# Varying a nanobody against YffB

The nanobody in this series covers a strand of YffB, a protein from Pseudomonadota, along with nearby loops, parts of the flanking helices and the N-terminus. This surface mixes exposed backbone, aromatic rings and charges of both signs.

Target sequence: MIRIYGIRNCDSMKKAFAWLDAHDVTYEFHDYKKHGIEPATLTRWLTRAARSELINTRGTTWRKLNDTDKTIDNDADAVALMAAHPSLIKRPVIDTEEGVLLVGFDAARYATALRGGQGE

Starting nanobody: EVQLLESGGGLVQPGGSLRLSCAASGFRVSKQPMSWVRQAPGKGPEWVSGITPGRGKTYYADSVQGRFTISRDNSKNTLYLQMNSLRAEDTAVYYCARFKNIYNGGEFPLDAIRSRGQGTLVTVSS

Structure prediction before any mutation:
Amino acid sequence: MIRIYGIRNCDSMKKAFAWLDAHDVTYEFHDYKKHGIEPATLTRWLTRAARSELINTRGTTWRKLNDTDKTIDNDADAVALMAAHPSLIKRPVIDTEEGVLLVGFDAARYATALRGGQGE
Amino acid sequence: EVQLLESGGGLVQPGGSLRLSCAASGFRVSKQPMSWVRQAPGKGPEWVSGITPGRGKTYYADSVQGRFTISRDNSKNTLYLQMNSLRAEDTAVYYCARFKNIYNGGEFPLDAIRSRGQGTLVTVSS
Repeated sequence: MIRIYGIRNCDSMKKAFAWLDAHDVTYEFHDYKKHGIEPATLTRWLTRAARSELINTRGTTWRKLNDTDKTIDNDADAVALMAAHPSLIKRPVIDTEEGVLLVGFDAARYATALRGGQGE
Repeated sequence: EVQLLESGGGLVQPGGSLRLSCAASGFRVSKQPMSWVRQAPGKGPEWVSGITPGRGKTYYADSVQGRFTISRDNSKNTLYLQMNSLRAEDTAVYYCARFKNIYNGGEFPLDAIRSRGQGTLVTVSS
């Protein structure tokens, strides 16, 4: 069972859920707003994605940060920031047991990564 | 073809026990999120208990915590609900349900039910 992370009432989340439902892909949804996110999960994601691929710097949460918080020198800084402010994390994020990480919704990437892996 | 067949309902006195069974076919109970859902006369459906795929972590509604136990037997492809210390408010039709998705923290959204059986009636009455 794959895990999909994000916030329930986001347009990209709705597109991802519709795609997963249409392709009969069973999932567990992790709501950042309800449950936050474990630093260990973020650390694992950073082995597969750059900090810039995970952190949304174009939203109001980023703009409200002080200059010290916006200074990200390493992965540990990024993990601490995202754990403290889960709304900064891009969405959706799909994380599979096989180590596939998909950030953002893209139907072609979903079809390639999730359909190709479902045969085992 | 997916089928779920509930059994084990009946009339029982308050404080009594029943064990419900759900024989599944067309899928593996260990591979899908599974729940018991009940519907009392004149009321909407109420989630009772759920079990996750794989390792099988179990979850319970507050109203049944400590009295009911969900389990499964993967070799028989069967889901169970052991109901102890039954009360009049437990009177309902009990359904076995499989889910297309769940939310983390043990939330089984009723609008994510992919299929369910016809149900088995449990009546708790003196």

Every structure here, and every verdict on whether a change helps, harms or preserves binding, is computed rather than measured. Numbering runs sequentially along each chain, without an antibody scheme.

At the start, the binder's CDR3 lies along target residues Tyr27 to His30, while prolines in CDR1 and CDR2 rest against the target's Thr26 and Met1. Each variant is built on and compared with the parent, the best design so far.

1. Asn101Tyr, in CDR3, improves the modelled interface and is carried forward. Both side chains lie against target Tyr27, so the partner stays the same. The larger ring may simply cover this aromatic neighbour better than a short amide does.

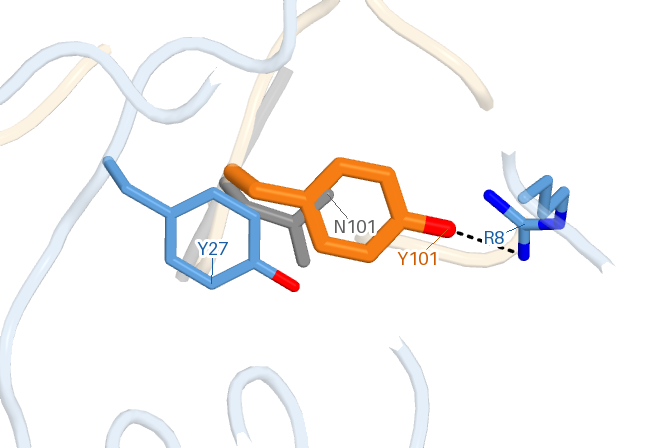
Asn101Tyr beside target Arg8 and Tyr27, with the old side chain gray, the new one orange and target residues blue. Dashes in these pictures mark polar contacts in a single prediction; the text counts only contacts that most of the models share.

2. With Pro33Glu, in CDR1, the modelled interface deteriorates sharply. Proline sits against target Met1 and Thr26, whereas the variant cannot be placed reliably on the target. A flexible, charged side chain is probably a poor substitute for a compact, nonpolar ring here.

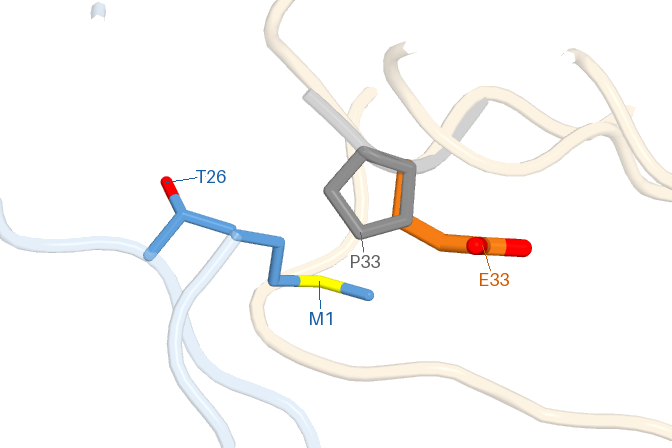
Pro33Glu laid onto the parent's pose, with target Met1 and Thr26.

3. Tyr101Phe removes a hydroxyl from CDR3, and the modelled interface deteriorates. The ring keeps target Tyr27 and also reaches Phe29. Elsewhere, binder Asp111 gains a salt bridge to target Arg8, while binder Pro33 and Asn104 lose their packing against target Met1 and His35, respectively. These mixed shifts offer no clear explanation.

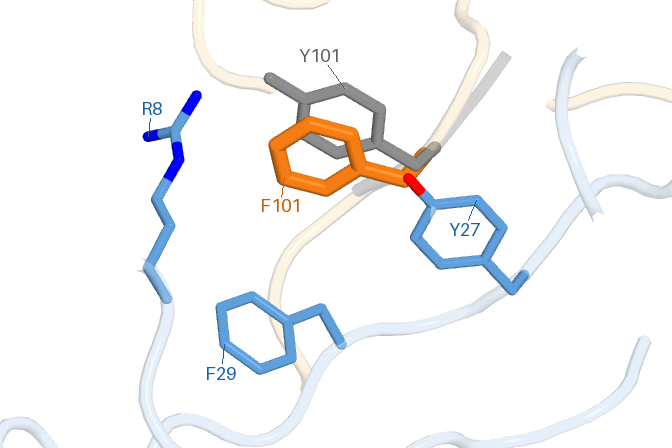
Tyr101Phe with target Arg8, Tyr27 and Phe29.

4. The modelled interface deteriorates with Gly105His, in CDR3. Glycine only grazes target Glu28, while histidine leans on target His35. The added contact may come at the cost of a loop shape that glycine adopts more easily.

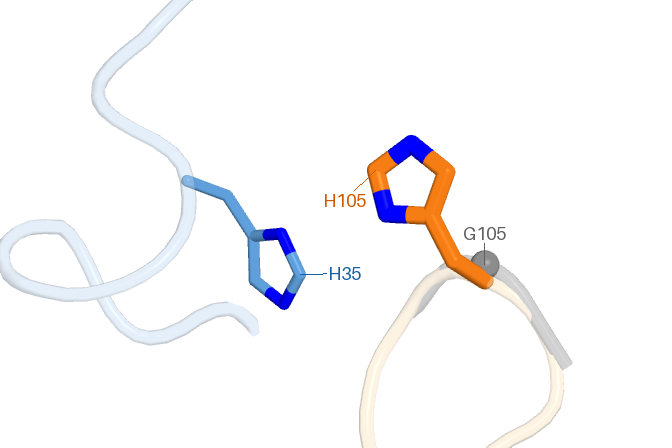
Gly105His with target His35.

5. Pro53Ala in CDR2 comes with Arg114Gly in CDR3, and the modelled interface deteriorates greatly. In the parent, the proline meets target Met1 and the arginine brushes target Asp21, Asp24 and Thr26. The variant has no dependable placement, and the effects of the two shortened side chains cannot be separated here.

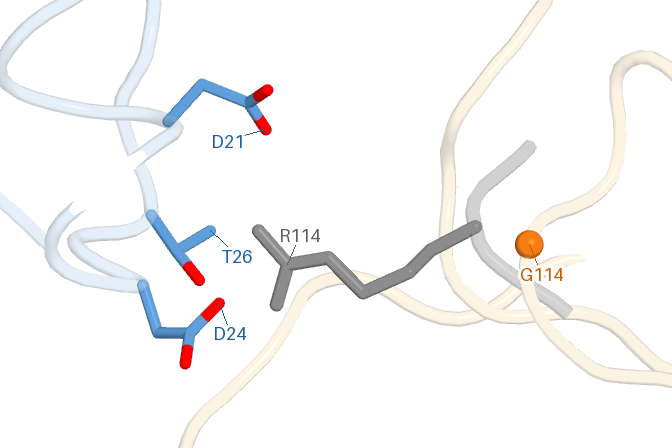
Arg114Gly laid onto the parent's pose, with target Asp21, Asp24 and Thr26.

6. Asn104Glu, in CDR3, causes the modelled interface to deteriorate. Glutamate keeps the backbone hydrogen bond with target Phe29 and the hydrogen bond to His30, but no longer rests against His35. It also brings a negative charge close to target Glu28, making repulsion a likely cause.

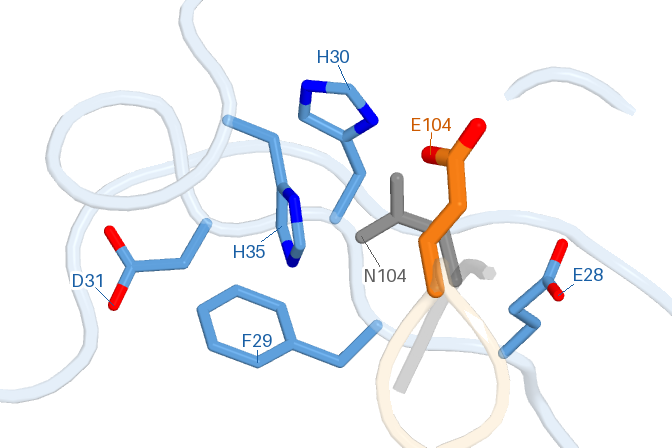
Asn104Glu with target Glu28, Phe29, His30 and His35.

7. With Asn104Ser at the same site, the modelled interface improves, and this variant becomes the parent. Serine retains the bonds to target Phe29 and His30. It adds hydrogen bonds to target Glu28 and the Phe29 backbone, and its own backbone bonds to target His35. A small hydroxyl side chain seems well suited to this polar spot, bonding with an acid that asparagine merely lies against.

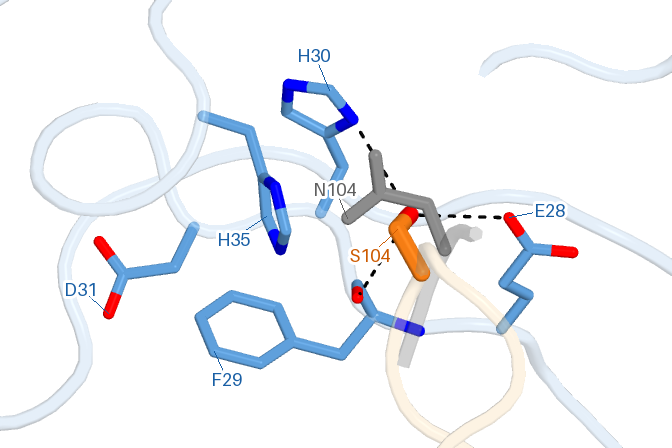
Asn104Ser with target Glu28, Phe29, His30 and His35.

8. Gln32Tyr in CDR1 and Tyr103Asn in CDR3 together improve the modelled interface, and both are kept. Where glutamine scarcely reaches target Thr26, tyrosine covers Thr26 and Asp24 and hydrogen-bonds to the latter. Binder Asn103 gives up the ring's packing against target Arg8 and Phe29 but keeps the hydrogen bond to Arg8. The backbone of binder Lys100 also gains a bond to target Thr26, as does binder Arg114 to the backbone of target Asp21. Neither change can be credited alone.

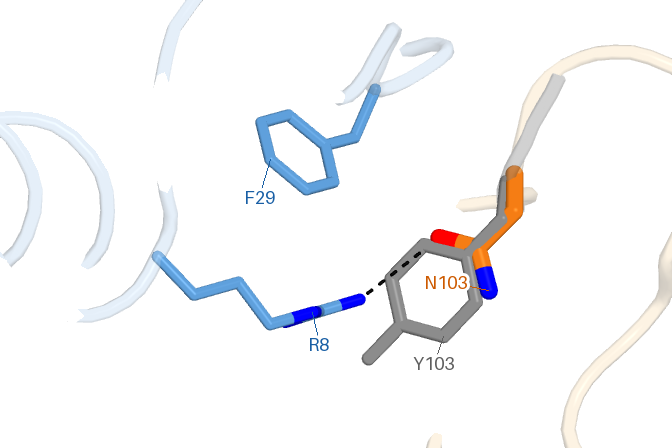
Tyr103Asn with target Arg8 and Phe29.

9. Tyr101Glu and Ser104Arg put charges into CDR3, and the modelled interface deteriorates severely. No trustworthy arrangement of the complex emerges. The pair removes the ring beside target Tyr27 and the small residue bonded to target Glu28, Phe29 and His30, and either loss could be responsible.

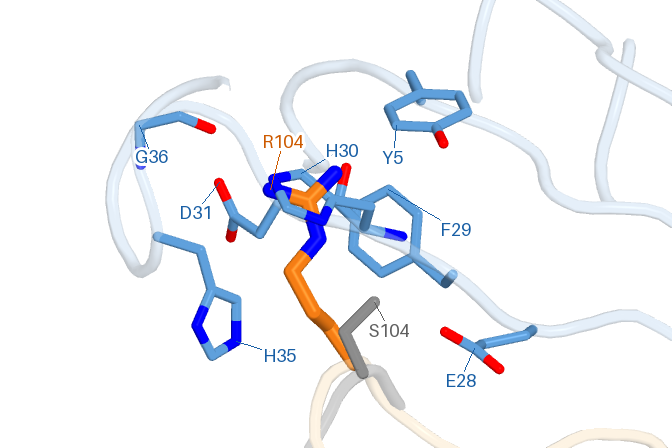
Ser104Arg laid onto the parent's pose, with target Glu28, Phe29, His30 and His35.

10. Gly26His, in CDR1, leaves the modelled interface essentially unchanged, so the parent stays. Neither residue makes lasting contact with the target, which probably explains the tolerance. Binder Arg114 loses its bond to the backbone of target Asp21 without evident cost.

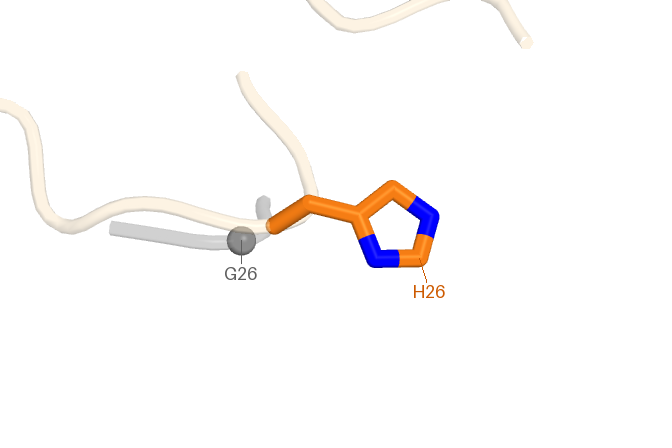
Gly26His, with no target residue near enough to be drawn.

11. With Ile102Phe, in CDR3, the modelled interface holds steady, and the change is not kept. Both residues nestle against target Met1 and Glu28 and pair with the backbone of Tyr27 and Phe29. Nearby contacts shift: binder Lys100 gains a salt bridge to target Asp21, and binder Ser104 trades its bond to target His30 for a backbone bond to His35. The site appears to accept either hydrophobic shape.

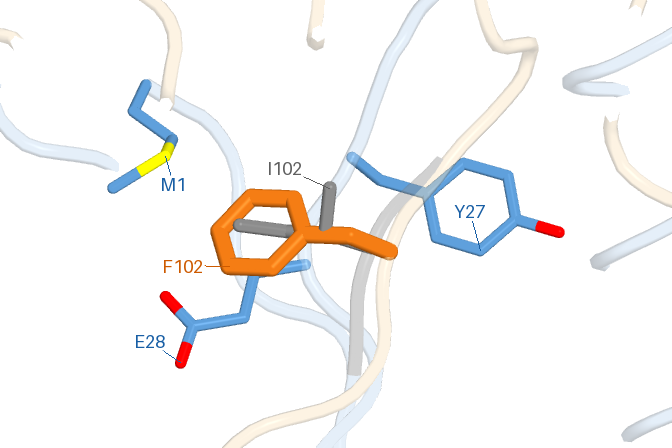
Ile102Phe with target Met1, Tyr27 and Glu28.

12. Asn103Tyr and Ser104Gly, both in CDR3, make the modelled interface deteriorate sharply. Tyrosine rests on target Phe29 but lacks the bond to Arg8. Glycine keeps only the backbone pairing with target Phe29, losing serine's bonds to Glu28 and His30, and binder Arg114 lets go of target Asp21. Since earlier parents carry Tyr103, the missing serine hydroxyl is a plausible contributor, though it is not tested alone.

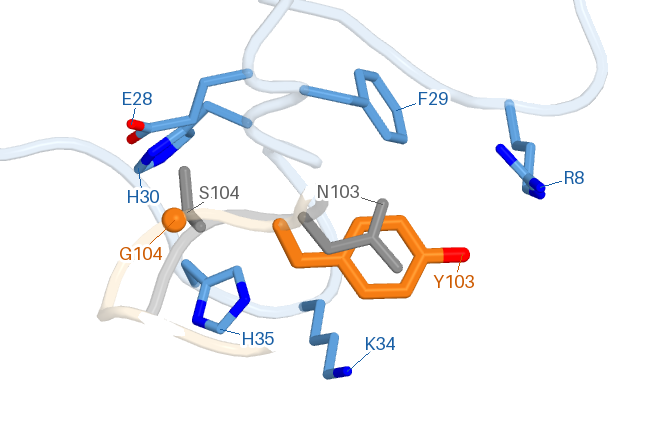
Asn103Tyr and Ser104Gly with target Arg8, Glu28, Phe29 and His30.

13. The modelled interface deteriorates when Tyr101His is combined with Asn103Tyr in CDR3. Locally the contacts look richer: histidine adds a hydrogen bond to target Tyr27, and tyrosine keeps the bond to target Arg8 while covering Arg8 and Phe29. However, binder Tyr32 loses its packing against target Asp24, and binder Lys100 and Arg114 lose hydrogen bonds to target Thr26 and Asp21. These losses may outweigh the gains.

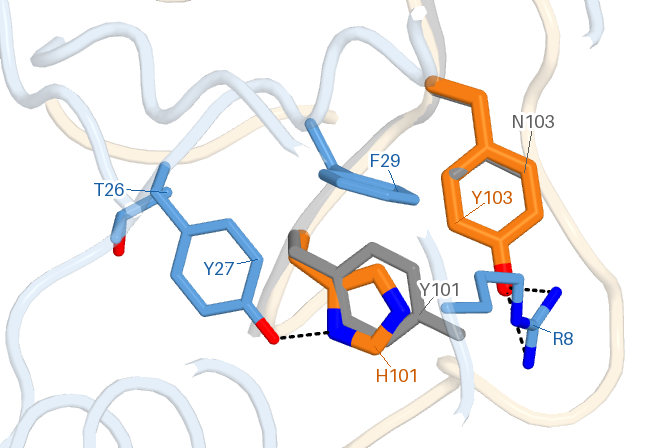
Tyr101His and Asn103Tyr with target Arg8, Thr26, Tyr27 and Phe29.

14. Pro53Ala in CDR2 accompanies Tyr101His in CDR3, and the modelled interface deteriorates. Histidine again bonds to target Tyr27, but alanine hardly reaches target Met1, which also slips away from binder Ile102. The salt bridge from binder Arg114 to target Asp21 disappears too. Looser packing around the methionine could matter, although neither change is isolated.

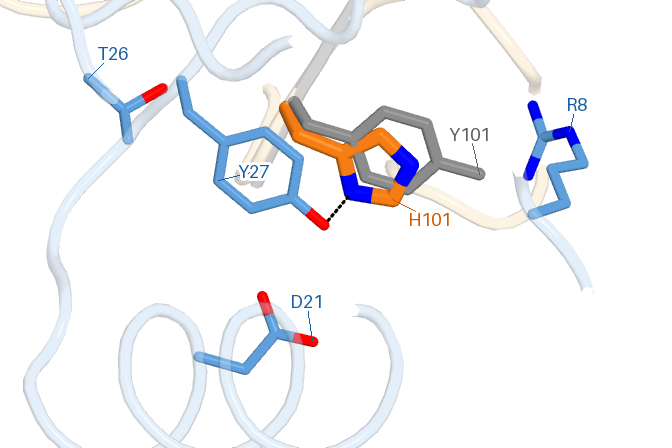
Tyr101His with target Arg8, Asp21, Thr26 and Tyr27.

15. Lys100Arg, in CDR3, leaves the modelled interface much as it was, and lysine stays. Arginine keeps the backbone bond to target Thr26 and forms a salt bridge with target Asp21, while binder Arg114 loses its hold on that aspartate. One positive charge seems to stand in for another.

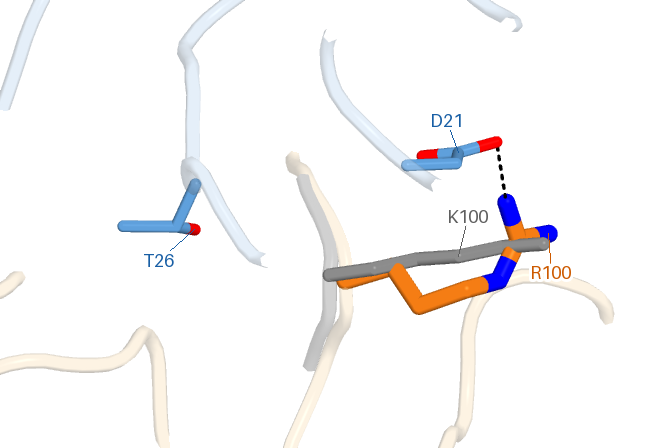
Lys100Arg with target Asp21 and Thr26.

16. Under Pro53Met, in CDR2, the modelled interface deteriorates. The longer side chain reaches target Thr26 as well as Met1, but binder Ile102 loses contact with Met1, and binder Arg114 loses its bond to the backbone of target Asp21. Proline's compact ring may fit better alongside CDR3.

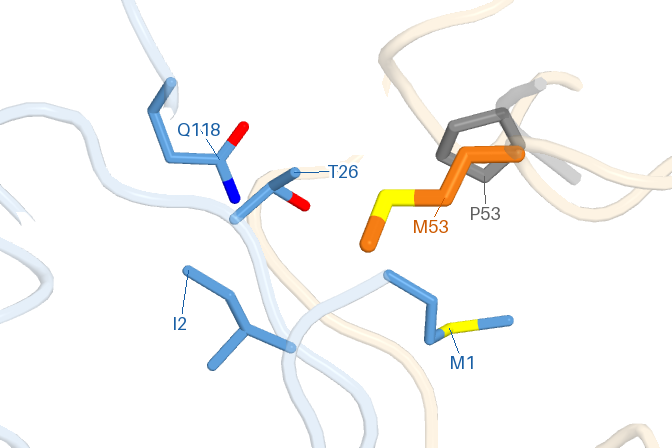
Pro53Met with target Met1, Ile2, Thr26 and Gln118.

17. Tyr101Phe, now made in the CDR3 of the current parent, preserves the modelled interface, and tyrosine is retained. Either ring lies against target Tyr27, so the hydroxyl seems dispensable here. The same change does harm in variant 3, a reminder that an outcome can depend on the surrounding sequence.

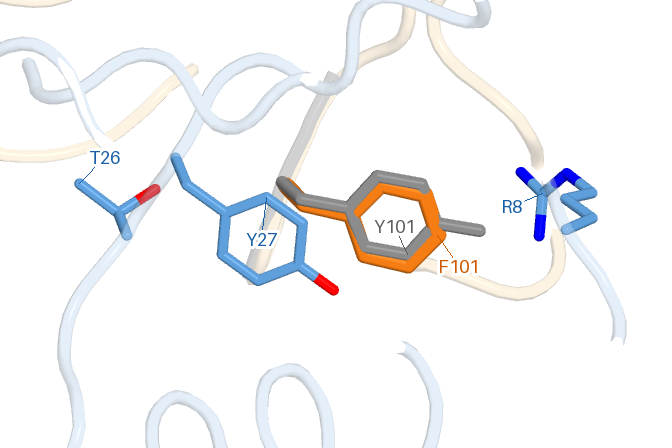
Tyr101Phe with target Arg8, Thr26 and Tyr27.

18. With Ile102Asn, in CDR3, the modelled interface deteriorates greatly. Asparagine keeps the backbone pairing with target Tyr27 and Phe29 and adds a hydrogen bond to Glu28, but loses Met1. Meanwhile, binder Ser104 loses its own bond to target Glu28, and binder Tyr32 its packing against target Asp24. Given that phenylalanine is tolerated, this position probably needs hydrophobic bulk.

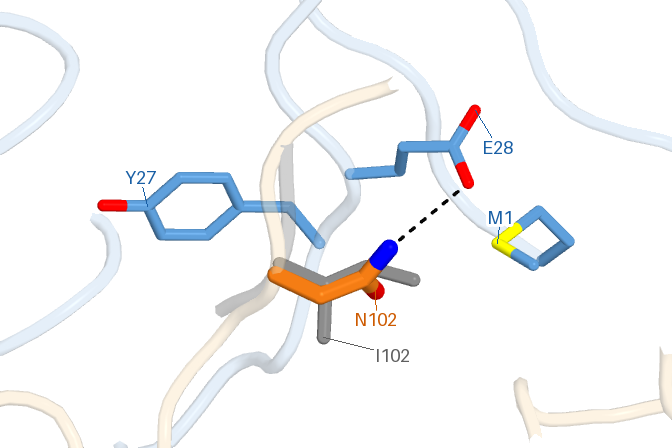
Ile102Asn with target Met1, Tyr27 and Glu28.

The best design overall is variant 8, which carries Gln32Tyr, Asn101Tyr, Tyr103Asn and Asn104Ser. Its interface is predicted with confidence and ranks far above that of the starting nanobody.

Final sequence: EVQLLESGGGLVQPGGSLRLSCAASGFRVSKYPMSWVRQAPGKGPEWVSGITPGRGKTYYADSVQGRFTISRDNSKNTLYLQMNSLRAEDTAVYYCARFKYINSGGEFPLDAIRSRGQGTLVTVSS

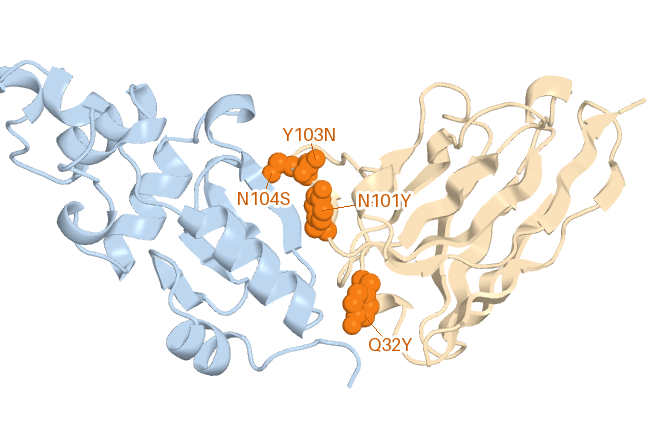
The whole final complex, with the target pale blue, the binder pale orange and side chains that differ from the start as orange spheres.

Against this target, the predictions favor a CDR3 whose residues 102 and 104 pair with the backbone of the YffB strand. Binder position 102 does best with a hydrophobic side chain, isoleucine or phenylalanine, against target Met1, and position 104 with serine bonding to target Glu28 and His30. Position 101 prefers tyrosine beside target Tyr27, with phenylalanine an equal only in the later parent.

Around this core, the predictions favor prolines at binder positions 33 and 53 near target Met1, glycine at 105, and the combination of Tyr32 and Asn103, facing target Asp24 and Arg8 respectively. Complementary charges complete the modelled site: binder Arg98 and Arg114 meet the target's acidic patch at Asp21 and Asp24, and binder Glu107 meets target Lys34. The changes to avoid are glutamate at 33 or 104, a small polar residue at 102, methionine at 53 and histidine at 105. An added contact is no guarantee of better predicted binding, especially when neighbouring residues lose theirs.